A minibinder for a chloroplast translocase membrane anchor domain

The surface this binder covers is a broad face of β-sheet, with an exposed strand along one edge and a mixture of greasy and polar side chains across it. It belongs to a rosid protein, the translocase of chloroplast 159/132 membrane anchor domain-containing protein. Every structure and binding effect described here is a computer's prediction, not a measurement.

The target sequence: MAGFDIQNVGKQLAYILRGETKFKNFKRNKTTAGVSVTFLGENIVTGFKLEDQIALGKRLMLVGSTGTVRSQRVNAYWANLDVRHREADFPIGQVQSSLGLSLVKWRGDLALGANLQSQISV

The starting binder, 78 residues long: MRIDIYFYYQKRKDGDVIIVIIIVYDDGDVEVFYRSRGGRRSDRDARLLAAIILASRTSPFSSSSSSASRAFLRLLAQ

The predicted pose of the binder on its target:
Amino acid sequence: MAGFDIQNVGKQLAYILRGETKFKNFKRNKTTAGVSVTFLGENIVTGFKLEDQIALGKRLMLVGSTGTVRSQRVNAYWANLDVRHREADFPIGQVQSSLGLSLVKWRGDLALGANLQSQISV
Amino acid sequence: MRIDIYFYYQKRKDGDVIIVIIIVYDDGDVEVFYRSRGGRRSDRDARLLAAIILASRTSPFSSSSSSASRAFLRLLAQ
């Protein structure tokens, strides 16, 4: 699957080219690979992402991903590992939360990260 | 309605330490808080690290309107 988007970012336009492919494995996991190229002003940023999602029962999902980010100023590798929890059956819709750990390798150095995400959808 | 919070720590080989906290709001607005120790280019390095973090959270599989994608683009445009 491929896509092209134009997005207004303040006073600038971003041009985004995307491509992805999905693999539905036999059991409980789903793997996705994707690439992107973004043009914003003089910046050209390319990226690659490989992601695998594994269901851990009814409401939990383990999501691992890794990829790269490259531009004239940046050449970095990253990896993320997240646990997503979907709380269903509220009258207003679903609540989804995520907690994860991350690594970024950039300029020969390693950055360690953590994240918390929360979303309500109807 | 969505809020994302990212906390990153980096100790560089030259002894610099960078801490970055990123808050991404539903409309793609981003707040970046950073502190560095011993760095002479610390603000630029912290901003580049924040951009890398958001790029890692930008999904090539979702629409361009996702919060992380918009936050990445806003940070890149600065």
């Amino acid at each position: 699957m491929a896509g092209f988007d134009i997005q207004n970012v303040g006073k600038q336009l971003a041009y985004i080219l995307r491509g992805e492919t999905k693999f539905k494995n036999f059991k409980r996991n789903k793997t996705t690979a994707g690439v992107s190229v973004t043009f914003l002003g003089e910046n050209i940023v390319t990226g690659f992402k490989l992601e695998d999602q594994i269901a851990l029962g009814k409401r939990l999902m383990l999501v691992g991903s890794t990829g790269t980010v490259r531009s004239q100023r940046v050449n970095a590798y990253w990896a993320n590992l997240d646990v997503r929890h979907r709380e269903a059956d509220f009258p207003i819709g679903q609540v989804q939360s995520s907690l994860g750990l991350s690594l970024v390798k950039w300029r020969g150095d390693l950055a360690l990260g953590a994240n918390l995400q929360s979303q309500i959808s109807v | 309605m969505r809020i994302d919070i990212y906390f990153y720590y980096q100790k560089r080989k030259d002894g610099d330490v960078i801490i970055v906290i990123i808050i991404v709001y539903d409309d793609g607005d981003v707040e970046v808080f950073y502190r560095s120790r011993g760095g002479r280019r610390s603000d630029r390095d912290a901003r580049l690290l924040a951009a890398i973090i958001l790029a890692s959270r930008t999904s090539p599989f979702s629409s361009s309107s996702s919060s992380a994608s918009r936050a990445f683009l806003r940070l890149l445009a600065q």

The binder's first strand pairs with target residues Leu112 to Ile120, while two helices and the loop between them lie across the sheet. All changes are made in the binder, and each mutant is built on and compared with the current lead, initially this starting design.

We begin with Leu73Lys, in the second helix, where leucine rests against the target's Gln7, Val9 and Ala14. The predicted result is a draw. Lysine hydrogen-bonds to target Gln7 and lies along Val9 and Ile16, so its hydrocarbon stem probably substitutes for leucine.

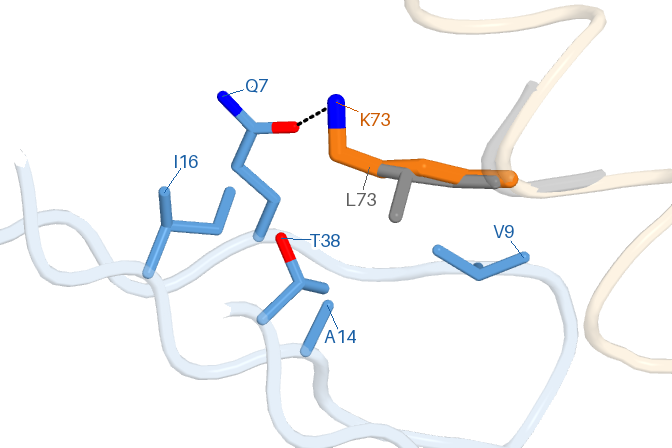
Leu73Lys near target Gln7, Val9, Ala14 and Ile16, with the old side chain gray, the new orange and the target's residues blue. In every panel, a dashed line is a polar contact in that particular model; the text follows the consensus of the predictions, so the two can differ.

Next comes Arg57Glu + Leu76Val. The first-helix arginine forms a salt bridge with target Asp82 and hydrogen bonds with Asn80 and Ser102; the second-helix leucine contacts target Leu40, Asn43 and Val45. In silico, the mutant holds level. Glutamate trades arginine's partners for target Gln117, and valine no longer reaches target Val45, suggesting some slack at both sites.

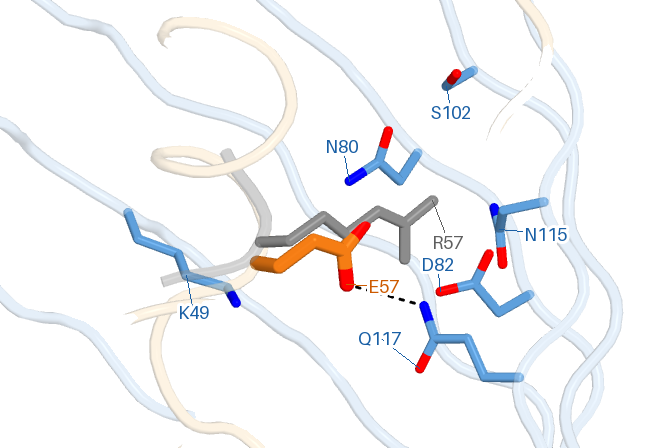
Arg57Glu with target Asn80, Asp82, Ser102 and Gln117.

Arg70Lys replaces a second-helix residue that only grazes target Gln7. Predicted binding is essentially unchanged. Lysine finds no lasting partner, and there was apparently little to lose.

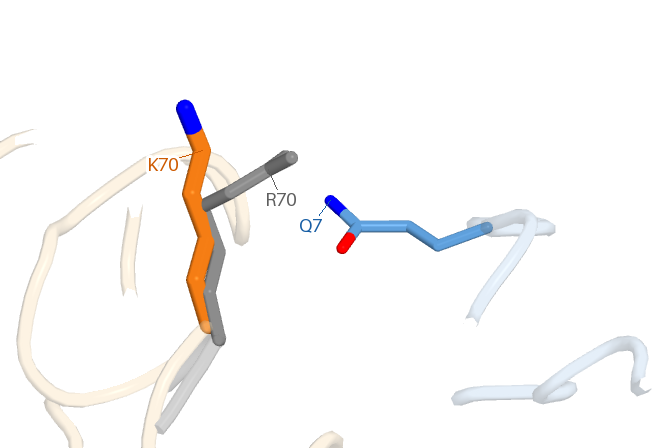
Arg70Lys beside target Gln7.

Ala55Met enlarges a first-helix side chain that sits against target Val69. There is no predicted gain or loss. Methionine meets the same valine, so the extra bulk seems merely tolerated.

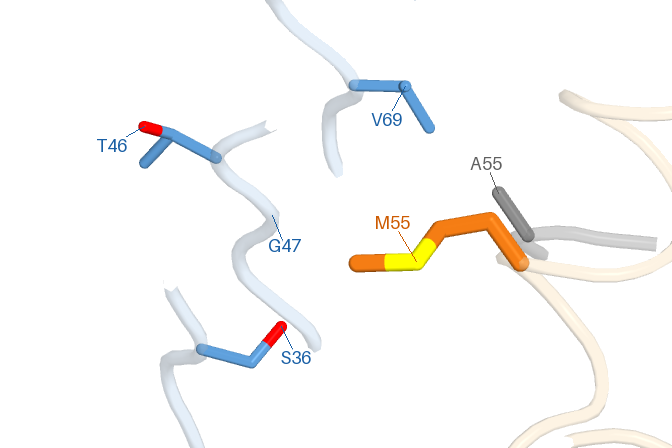
Ala55Met near target Val69, Ser36 and Thr46.

In Asp45Met + Arg70His, the first-helix aspartate starts out salt-bridged to target Arg107, and the binder's arginine brushes Gln7. The computed outcome is a tie. Methionine lies against target Trp106 and Arg107, and histidine hydrogen-bonds to target Gln7, perhaps compensating for the missing charge pair.

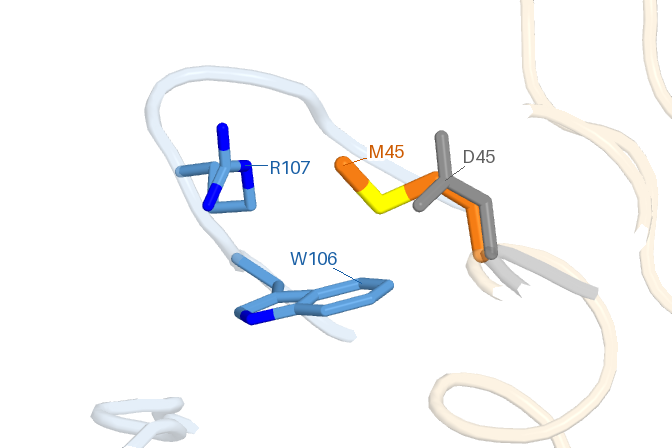
Asp45Met with target Trp106 and Arg107.

Lys11Ile + Arg70His combines that histidine with a first-strand change, where lysine skims target Asp109 and Leu110. This mutant underperforms in silico. Both new residues make only glancing contact, while binder Ser64 loses target Asp5 and Gln7. The previous mutant lost those too without penalty, so the contacts leave the cause unclear.

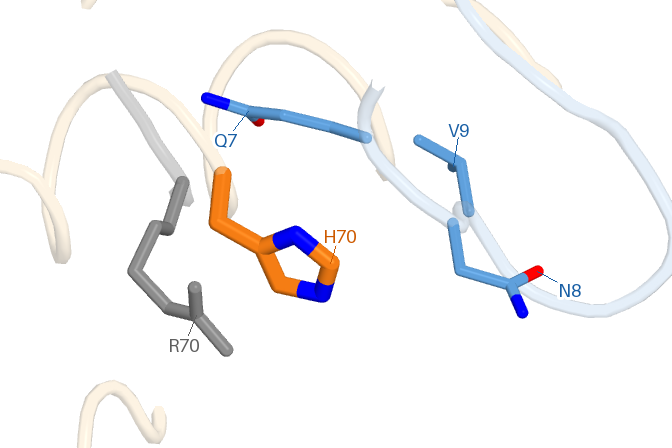
Arg70His near target Gln7, Asn8 and Val9.

Now take Leu48Tyr, in the first helix, where leucine leans on target Trp106. The prediction hardly moves. Tyrosine keeps the tryptophan and adds target Arg73 and Val74, but the wider contact brings no evident benefit.

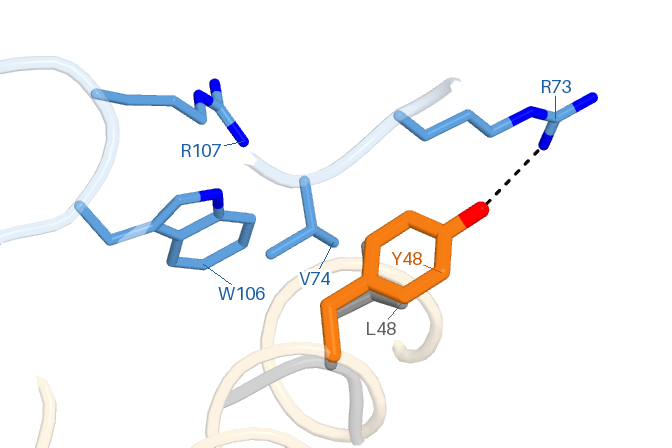
Leu48Tyr with target Arg73, Val74 and Trp106.

Ser65Gly + Arg70Ile alters a loop residue and a helix residue, both at the fringe of target Gln7. It performs on a par with the current lead in silico. Glycine's backbone hydrogen-bonds to that glutamine as binder Ser64's lets go, plausibly an even exchange, and isoleucine stays peripheral.

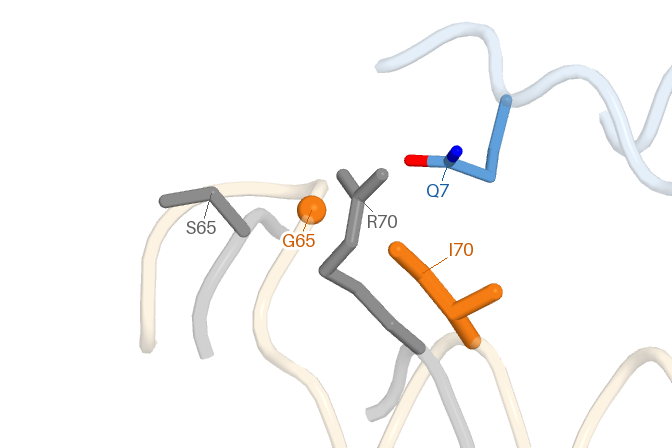
Ser65Gly + Arg70Ile around target Gln7.

In Met1Leu + Ser63Asn, the methionine pairs through its backbone with target Ile120, and the loop serine just reaches target Arg18. No difference in binding is predicted. Leucine keeps the pairing, as suits a main-chain interaction, and asparagine has no stable contact.

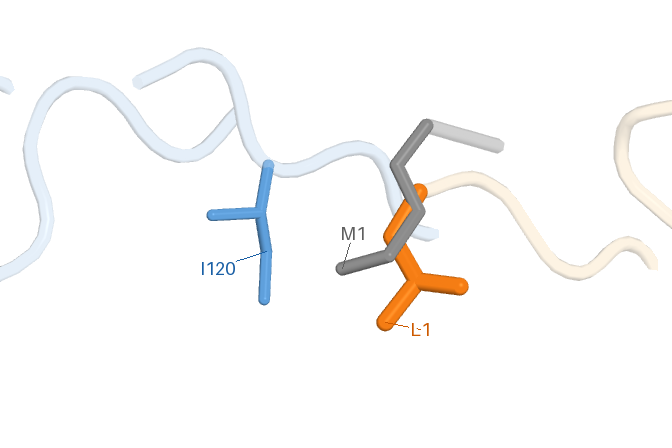
Met1Leu beside target Ile120.

Lys11Leu + Leu48Asp revisits the lysine skimming target Asp109 and Leu110 and the leucine on target Trp106. The pair comes out even in silico. Leu11 remains marginal, while aspartate contacts target Val74 and Trp106 and forms a salt bridge with target Arg73. That bridge may only repay the cost of removing water from a charge.

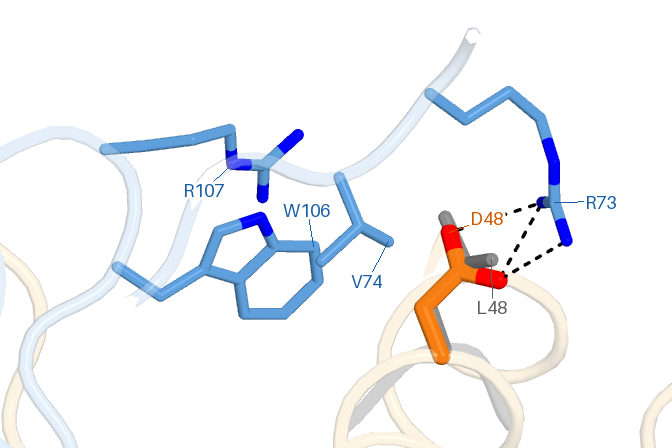
Leu48Asp with target Arg73, Val74 and Trp106.

Ser59Leu + Ser63Pro changes two loop serines, in faint contact with target Lys49 and Arg18 respectively. The result is a predicted gain, and this mutant becomes the current lead. Leucine lightly touches target Ser36, Thr38, Val45, Gly47 and Lys49, proline stays near Arg18, and binder Pro60 now also rests on target Val35 and Ser36. A stiffer, greasier loop may settle better onto the sheet, though neither change can be credited alone.

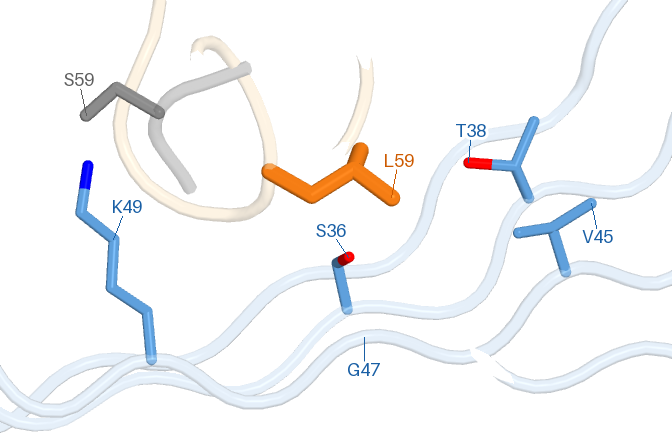
Ser59Leu near target Ser36, Thr38, Val45 and Lys49.

On that background, Leu48Thr again replaces the leucine against target Trp106. It outperforms the current lead in silico and takes its place. Threonine, smaller and more polar, touches the same tryptophan and gains no partner, so the contacts do not explain the improvement.

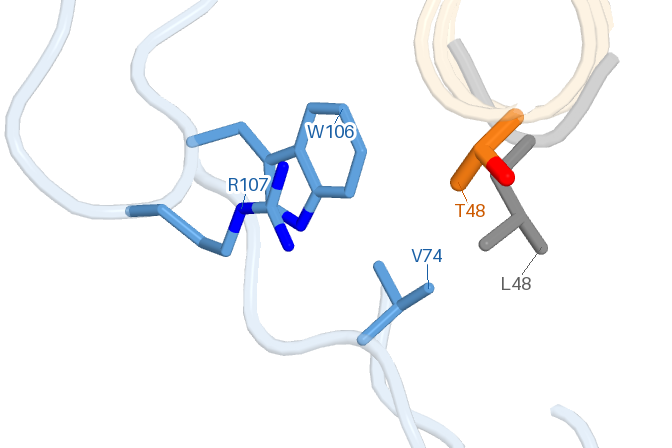
Leu48Thr with target Val74, Trp106 and Arg107.

Gln10Asn + Pro63Tyr shortens a first-strand residue lying against target Asp109 and Ala111, and replaces the proline near target Arg18. Predicted binding stays about where it was. Asparagine adds hydrogen bonds to target Trp106 and Asp109, while tyrosine remains marginal. The binder's loop loses contacts with target Ser36, Arg18 and Asp5, possibly cancelling any benefit.

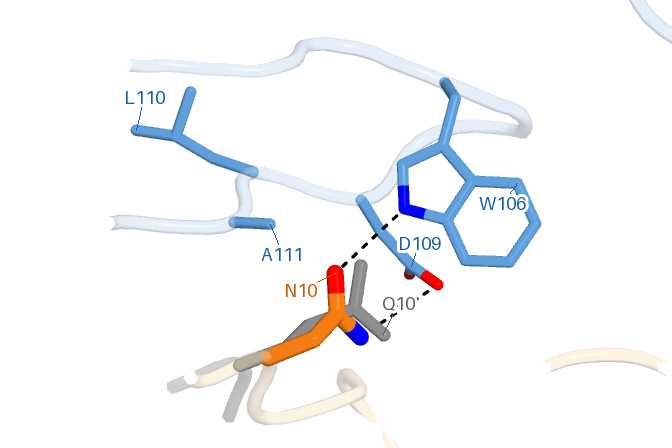
Gln10Asn with target Trp106, Asp109 and Ala111.

In Phe7Leu + Ile18Leu, the phenylalanine pairs by its backbone with target Ala114, and the second-strand isoleucine has no regular target partner. We get a predicted gain, and both changes join the current lead. The leucines keep those same roles, but binder Ser56 gains a backbone hydrogen bond to target Lys49 and binder Phe72 meets target Val45. Better packing within the binder could be responsible, though the two changes are not separated.

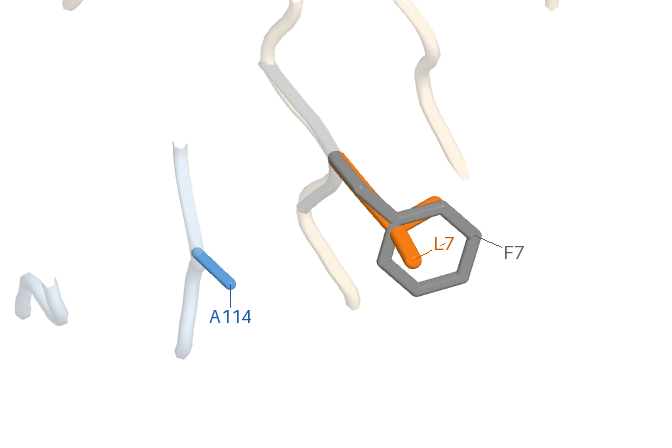
Phe7Leu beside target Ala114.

Consider Tyr8Gln + Thr48Glu. The first-strand tyrosine hydrogen-bonds to target Ser102 and covers Val104, Ala111, Leu112 and Gly113; the threonine contacts target Trp106. A loss is predicted. Glutamine keeps the hydrogen bond but packs only against Gly113, while glutamate contacts target Val74 and Trp106 and forms a salt bridge with Arg107. Losing the ring's broad cover is a plausible cause, but so is giving up the favorable threonine.

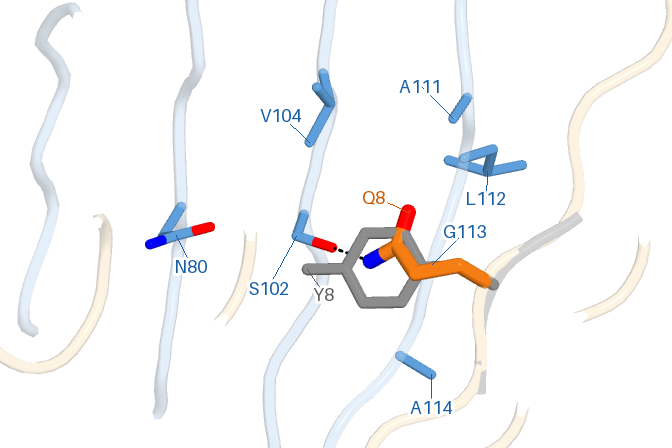
Tyr8Gln with target Ser102, Val104, Leu112 and Gly113.

Asp4Asn removes a charge from a first-strand residue resting against target Gln117. The mutant underperforms the current lead in silico. Asparagine keeps that contact, but binder Tyr6 loses its hydrogen bond to Gln117, and binder Arg41 approaches the like-charged target Arg107. Aspartate may help organize the polar side chains around the glutamine.

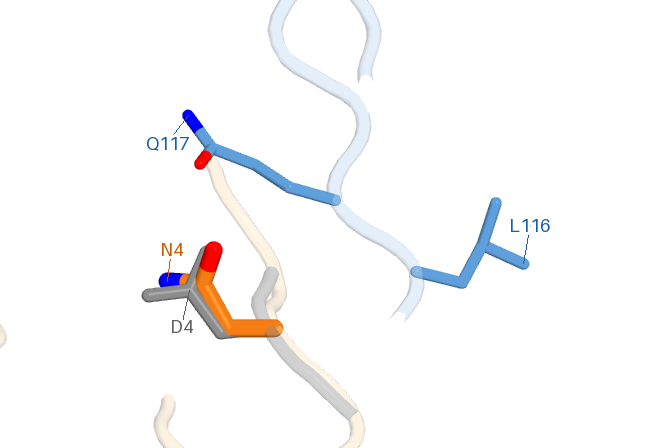
Asp4Asn near target Leu116 and Gln117.

Arg2Ile + Asp45Gly replaces a first-strand arginine hydrogen-bonded to target Gln117 and Gln119, and the aspartate that contacts target Trp106 and pairs with Arg107. Here the outcome is a predicted loss. Isoleucine has no lasting contact, glycine scarcely reaches the tryptophan, and binder Met1 unpairs from target Ile120. The strand end may fray, or glycine may loosen the helix. The missing salt bridge alone seems a weaker explanation, since the mutant containing Asp45Met held level without it.

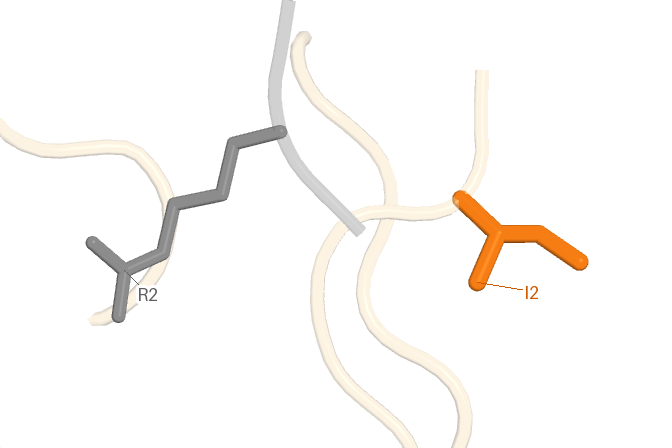
Arg2Ile, with the old binder laid onto the new pose and no target residue close enough to be drawn.

The best design overall carries Phe7Leu + Ile18Leu + Leu48Thr + Ser59Leu + Ser63Pro. It outperforms the start in silico by a wide margin, and its interface is confidently predicted.

Its sequence: MRIDIYLYYQKRKDGDVLIVIIIVYDDGDVEVFYRSRGGRRSDRDARTLAAIILASRTLPFSPSSSSASRAFLRLLAQ

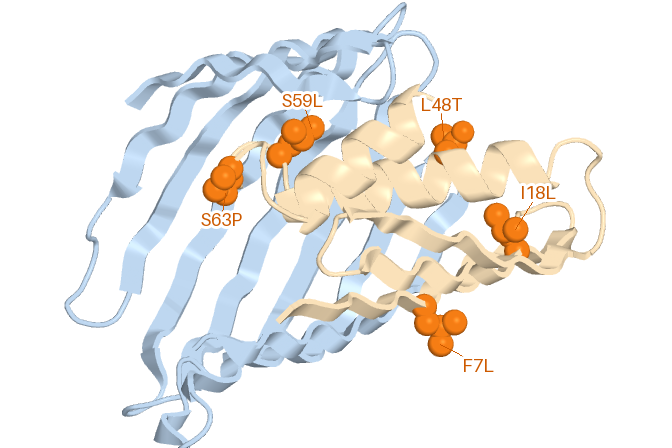
The final complex, with the target pale blue, the binder pale orange and side chains that differ from the start as orange spheres.

So what does this target want? The predictions favor a strand whose positions 1, 3, 5, 7 and 9 pair by backbone with the target's Leu112 to Ile120 edge. Between them, the preferred design keeps polar Arg2, Asp4 and Tyr6 by target Gln117 and Gln119, and aromatic Tyr8 over target Val104 and Leu112.

Across the sheet, the models favor threonine at binder position 48, with hydrophobic Leu49 and Ile52 around target Trp106. Binder Pro60 and Phe61 anchor a loop that does better with Leu59 and Pro63 together, and binder Phe72, Leu73 and Leu76 cover the patch including target Val9, Leu40 and Val45. Leucines at binder positions 7 and 18 are also favored as a pair.

The predictions argue against replacing binder Asp4 with asparagine. They also counsel caution about shrinking Tyr8, stripping Arg2 and Asp45 of their contacts, or combining Ile11 with His70, although those losses all come from paired changes. Extra bulk or a new salt bridge is not enough to expect tighter binding: no mutant adding such a bridge shows a predicted gain.